# Shaping a nanobody against a DNA-binding protein

The target is a DNA-binding protein, or possibly one domain of it. The site combines a helical face, bearing both hydrophobic and charged side chains, with neighbouring loops.

Target sequence: MRPFLTSDDVMAITGYSRSQAYLIISELNRELEKQGYMTRRGCVPSRFFCKKYFVDEDQVEEVLTCNTVLAQSAAPI

Starting nanobody: QVQLVESGGGLVQAGGSLRLSCAASGFTFFIYGMAWYRQAPGKEREWVAAIGGSGRSTKYADSVKGRFTISRDNAKNTVYLQMNSLKPEDTAVYYCYVLAYGEYWGQGTQVTVSA

A model of the two together, with the target as the first chain:
């Protein structure tokens, strides 16, 4: 399980645009900051995203692993 | 201020159908997953179904799989629960739920299924 999700990862999971993926990451990091956690711009902890978005970590990992392999093979889905 | 308002509950005979709605406001709806829970008299609240923020991912409790369908319309800030083939065991108050800056619940809508 990758520990952080980028905007590309969020786009693959959600199907949203890059601008929407950045909004999700920004909003979730703002929540973490209010809880006293340090955050990094441009990425969000994967488990926190799954908790808020209501998706399983295993399903997310499958989507991201499949997407990475297919992109490297130039065989889009 | 986060608000969740359920509607669509009522009395229905076994085998019937109901569609619940939950209107959401006060938060950026498309970011968060939504869920339905229910609580029968004398029992603990139990999870029923969940849907991811975009609507692409859904999950169901075993007791409702194949009978209930969760969906959402992000343009209307609304989540739905289509309940088919209802059984007396489905009788409960149904609540919608979101985990945004905190836990938020609706006031609930009563579903009563008579034999």

All structures and outcomes here are computed, not measured. Residues are numbered sequentially along each chain, without an antibody numbering scheme. Each variant is made from, and compared with, the current lead, initially the starting nanobody.

## The loops around target Lys52

Problem: What do G33F in CDR1 and Y101H in CDR3 do?

Solution: Predicted affinity decreases sharply. In the lead, Gly33 hydrogen-bonds backbone to backbone with target Lys52, and the binder's Tyr101 bonds to target Glu27 and Glu31. The variant has no reliable pose, so the cause stays unclear.

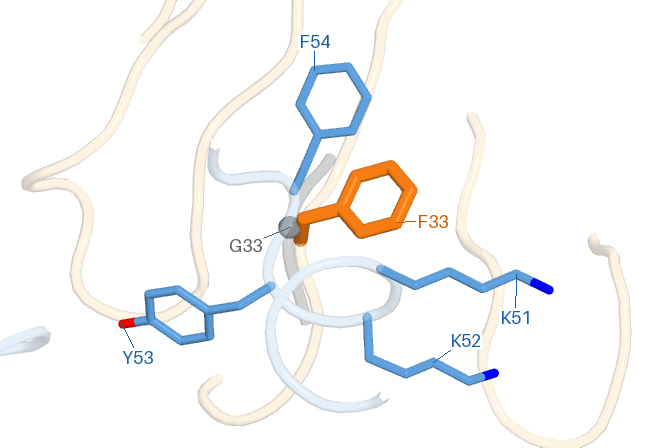
G33F beside target Lys52 and Tyr53, with the old side chain gray, the new one orange and target residues blue. Throughout, dashed lines are the polar contacts of just the one model drawn; the text follows the consensus of the predictions, so the two can differ.

Problem: How does G33R fare alongside L99D in CDR3?

Solution: Predicted affinity increases, and both mutations enter the lead. Arg33 keeps glycine's backbone bond, adds hydrogen bonds to the backbone of target Lys51 and Phe54, and rests against target Val55. Asp99 trades leucine's packing for a salt bridge and backbone hydrogen bond to target Lys52. Either set of polar contacts could explain the gain.

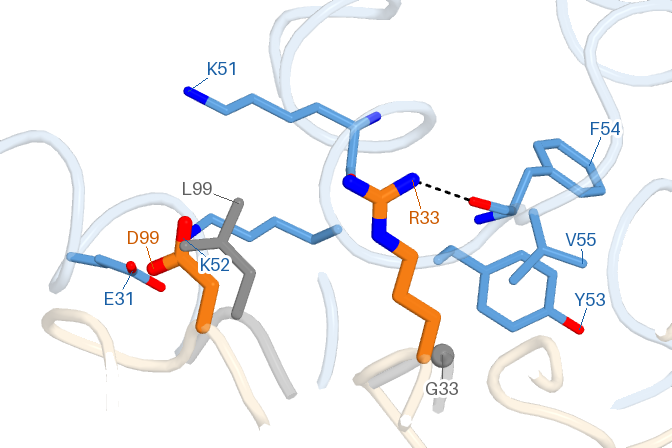
G33R and L99D with target Glu31 and Lys51 through Val55.

Problem: What follows from G52F in CDR2 with D99S?

Solution: A large decrease in predicted affinity follows, with no dependable pose. The binder's Gly52 only grazes target Tyr53 and Val55, but a ring may not fit there. Serine also lacks the charge that pairs with target Lys52.

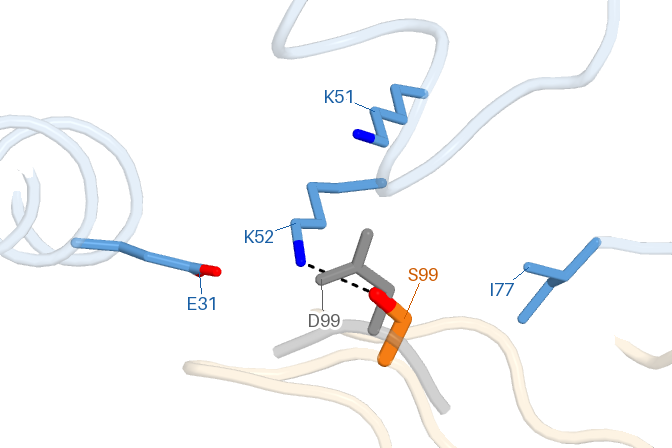
D99S near target Glu31, Lys51 and Lys52.

Problem: What happens with Y32D in CDR1 and A100K in CDR3?

Solution: Predicted affinity decreases greatly, and the variant cannot be placed with confidence. The lead's Tyr32 lies against target Leu28 and Lys52 and bonds to target Glu31, whereas its Ala100 makes little contact. Aspartate might repel that glutamate, though the lysine could also contribute.

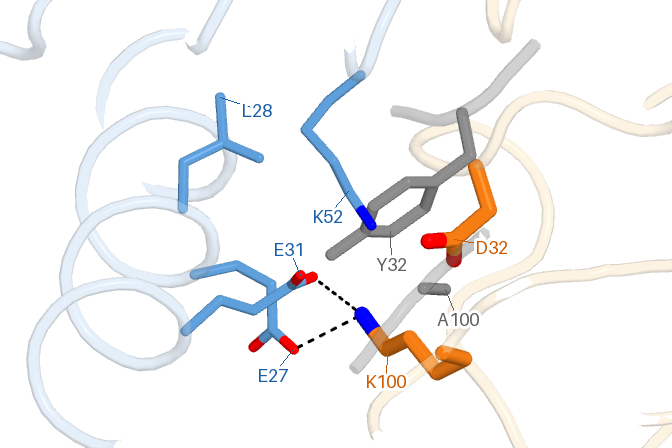
Y32D and A100K among target Glu27, Leu28, Glu31 and Lys52.

## CDR2 between target Tyr16 and Tyr53

Problem: What is the effect of G53Y in CDR2 with G102T in CDR3?

Solution: Predicted affinity decreases steeply, and no trustworthy pose emerges. The backbone of binder Gly53 hydrogen-bonds to target Tyr16 and Tyr53, a close approach that may leave no room for a ring. Binder Gly102 only skims target Glu31.

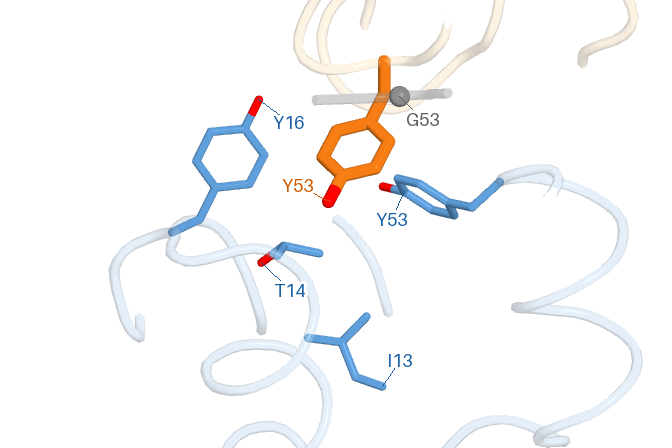
G53Y near target Thr14, Tyr16 and Tyr53.

Problem: How do R33I and G53K compare with the current lead?

Solution: They bring a large decrease in predicted affinity and an uncertain pose. Isoleucine cannot reproduce arginine's side-chain hydrogen bonds to the target backbone, and lysine may disturb glycine's fit between the target tyrosines.

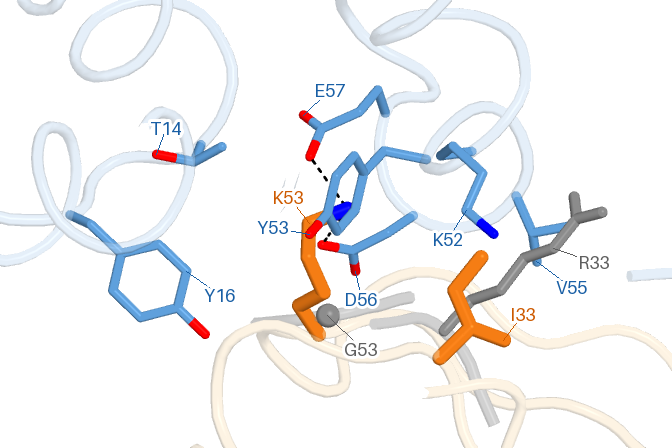
R33I and G53K with target Tyr16, Lys52, Tyr53 and Val55.

## CDR3 along the target helix

Problem: What does A100R do alone?

Solution: Predicted affinity decreases sharply. Where alanine scarcely meets the target, arginine forms a salt bridge with target Glu27. However, binder Tyr101 loses its bond to that residue's backbone, and contacts with target Leu23 and Tyr16 are lost too. The salt bridge seems to come at the expense of the wider fit.

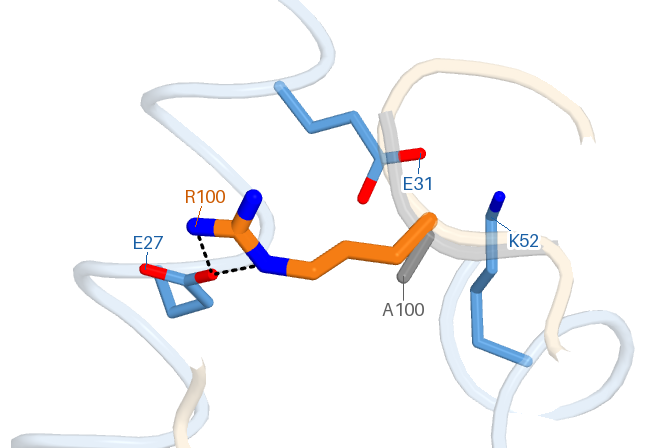
A100R beside target Glu27, Glu31 and Lys52.

Problem: What comes of I51P in CDR2 with Y101E?

Solution: The decrease in predicted affinity is large. Glu101 gains a salt bridge to target Lys34, but gives up tyrosine's bonds to target Glu27 and packing against target Arg30, and sits near the like-charged target Glu31. Proline loses isoleucine's faint contact with target Val55 and may also distort CDR2.

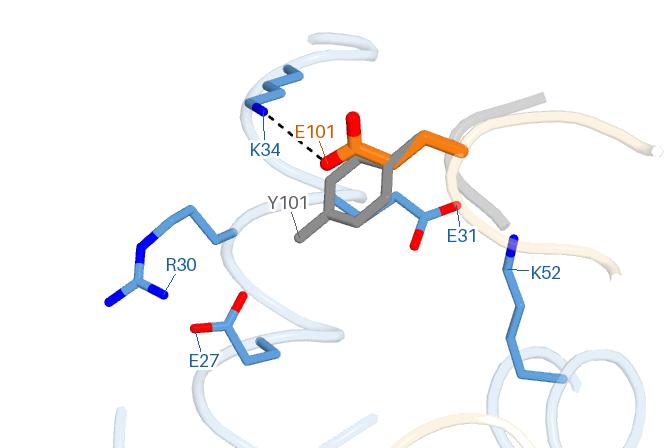
Y101E with target Glu27, Arg30, Glu31 and Lys34.

## Around target Tyr53 to Val55 and the adjoining helix

Problem: How does the CDR2 pair G52D and R56S fare?

Solution: Predicted affinity increases, making this variant the current lead. Asp52 settles against target Phe54 and Val55, where glycine offered little, while Ser56 gives up only a marginal contact with target Thr14. The added packing is a plausible cause, but neither mutation is tested alone.

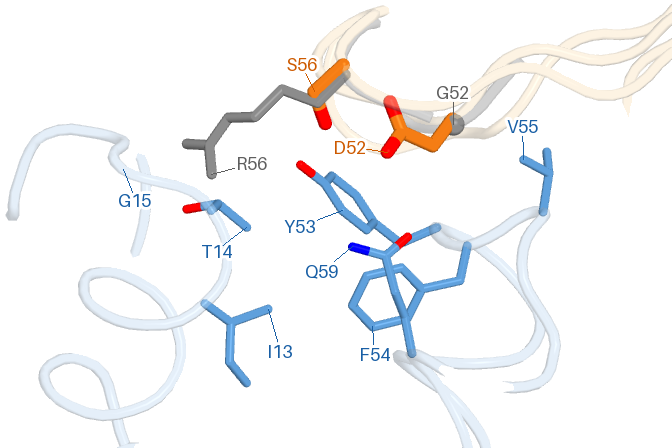
G52D and R56S near target Thr14, Tyr53, Phe54 and Val55.

Problem: What do R33S and Y101W do together?

Solution: Together they greatly decrease predicted affinity, leaving no reliable pose. Serine is probably too short to reach the target backbone as arginine does. Tryptophan remains aromatic but lacks tyrosine's hydroxyl, a likely partner for target Glu27.

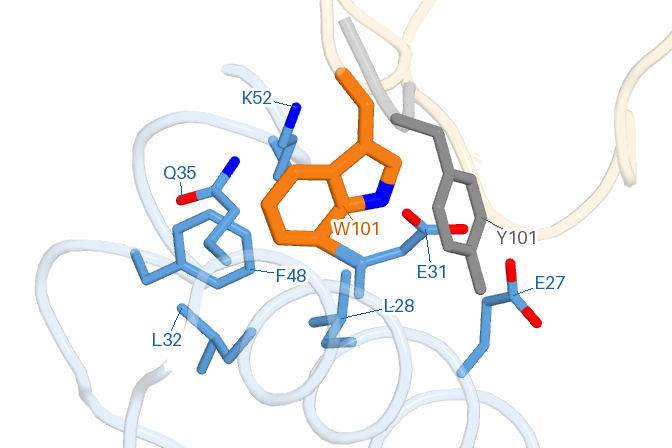
Y101W among target Glu27, Leu28, Glu31 and Lys52.

Problem: What if S54M in CDR2 accompanies A100R?

Solution: Predicted affinity decreases steeply. Methionine lies against target Thr14 and Tyr53 but loses serine's side-chain hydrogen bond to the latter. Arg100 again pairs with target Glu27. Because A100R is costly alone, methionine's share is unclear.

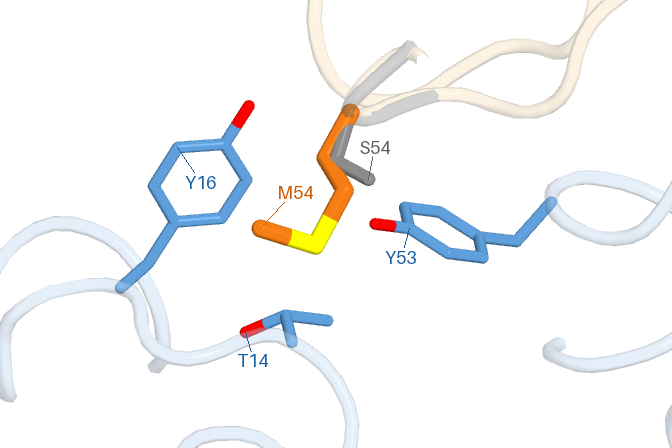
S54M beside target Thr14, Tyr16 and Tyr53.

Problem: What results from I31D in CDR1 with G53Y?

Solution: The result is a large decrease in predicted affinity, without a dependable pose. The lead's Ile31 covers target Ile24, Glu27 and Leu28, a hydrophobic and acidic patch that should suit aspartate poorly. Tyrosine may also crowd CDR2.

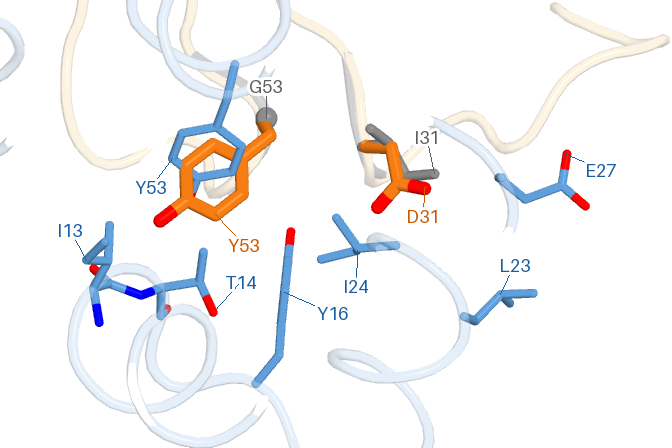
I31D and G53Y, laid onto the earlier design's pose, near target Tyr16, Ile24, Glu27 and Tyr53.

Problem: What does G53T do by itself?

Solution: Predicted affinity decreases sharply, and the pose becomes uncertain. Here the effect belongs to binder position 53 alone. Its backbone bonds to target Tyr16 and Tyr53 probably depend on glycine's small size or unusual backbone freedom, which also fits the tyrosine and lysine variants.

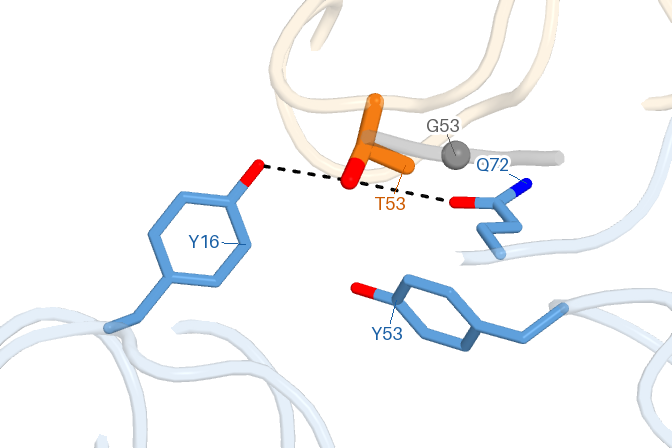
G53T with target Tyr16 and Tyr53.

Problem: How does S57Y in CDR2 fare with D99S?

Solution: Predicted affinity decreases. Tyr57 turns glancing contacts with target Val55 and Gln59 into packing. Ser99 still hydrogen-bonds to target Lys52 but cannot form the salt bridge. That loss may outweigh the new packing, although the mutations are not separated.

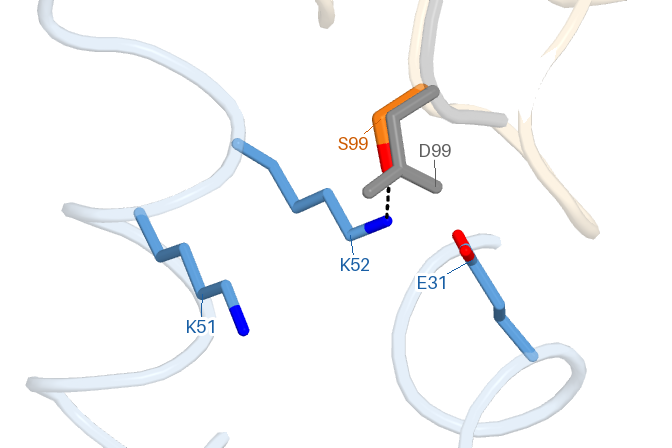
D99S beside target Glu31, Lys51 and Lys52.

## CDR1 along the target helix

Problem: What is the effect of T28Y in CDR1?

Solution: Predicted affinity increases, and the mutation is kept. Threonine touches target Leu23; tyrosine retains that contact and extends to target Glu27. The ring probably helps by covering more of the helix.

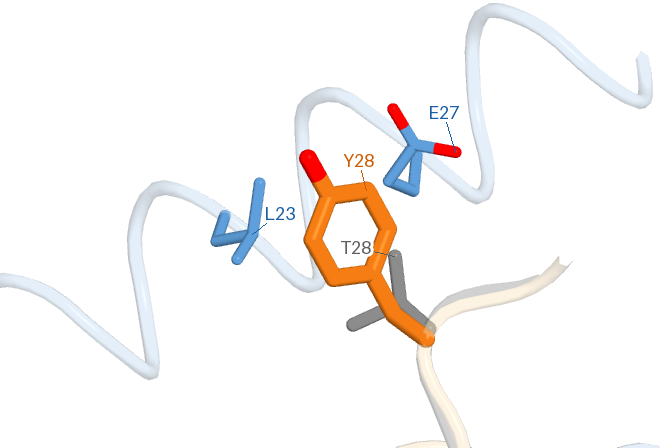
T28Y with target Leu23 and Glu27.

Problem: What happens with Y32K?

Solution: Predicted affinity decreases greatly. Lysine forms a salt bridge with target Glu31 but gives up tyrosine's packing against target Leu28 and Lys52, and brings a positive charge close to the latter. Lost packing and repulsion likely outweigh the new pairing.

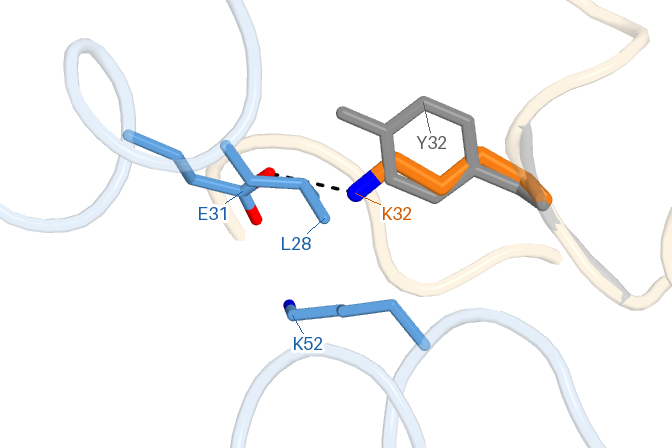
Y32K among target Leu28, Glu31 and Lys52.

## The whole interface

The best design carries T28Y, G33R, G52D, R56S and L99D, and its predicted affinity is far above that of the starting nanobody.

Final sequence: QVQLVESGGGLVQAGGSLRLSCAASGFYFFIYRMAWYRQAPGKEREWVAAIDGSGSSTKYADSVKGRFTISRDNAKNTVYLQMNSLKPEDTAVYYCYVDAYGEYWGQGTQVTVSA

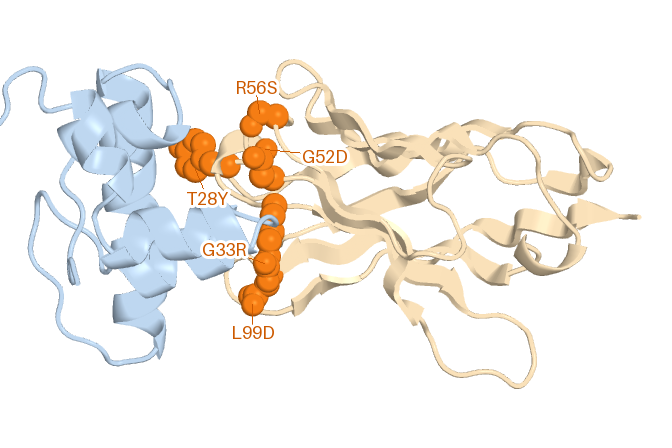
The final complex, with the target pale blue, the binder pale orange and side chains that differ from the start as orange spheres.

Along the target helix, the predictions favor aromatic and hydrophobic binder residues: Tyr28, Ile31, Tyr32 and Tyr101. The binder's Phe30, never varied, also covers target Tyr16, Gln20, Leu23 and Ile24. Around target Lys52, they favor a long hydrogen-bond donor, binder Arg33, together with an acidic partner, binder Asp99. In CDR2, they favor keeping Gly53 for its close backbone approach, flanked by Ser54 and by Asp52, whose benefit is seen only together with Ser56.

The clearest things to avoid are a side chain at binder position 53, arginine at 100 and a charge in place of Tyr32. In these models, a new salt bridge to the helix around target Glu27 and Glu31 does not appear to repay the packing and hydrogen bonds it displaces.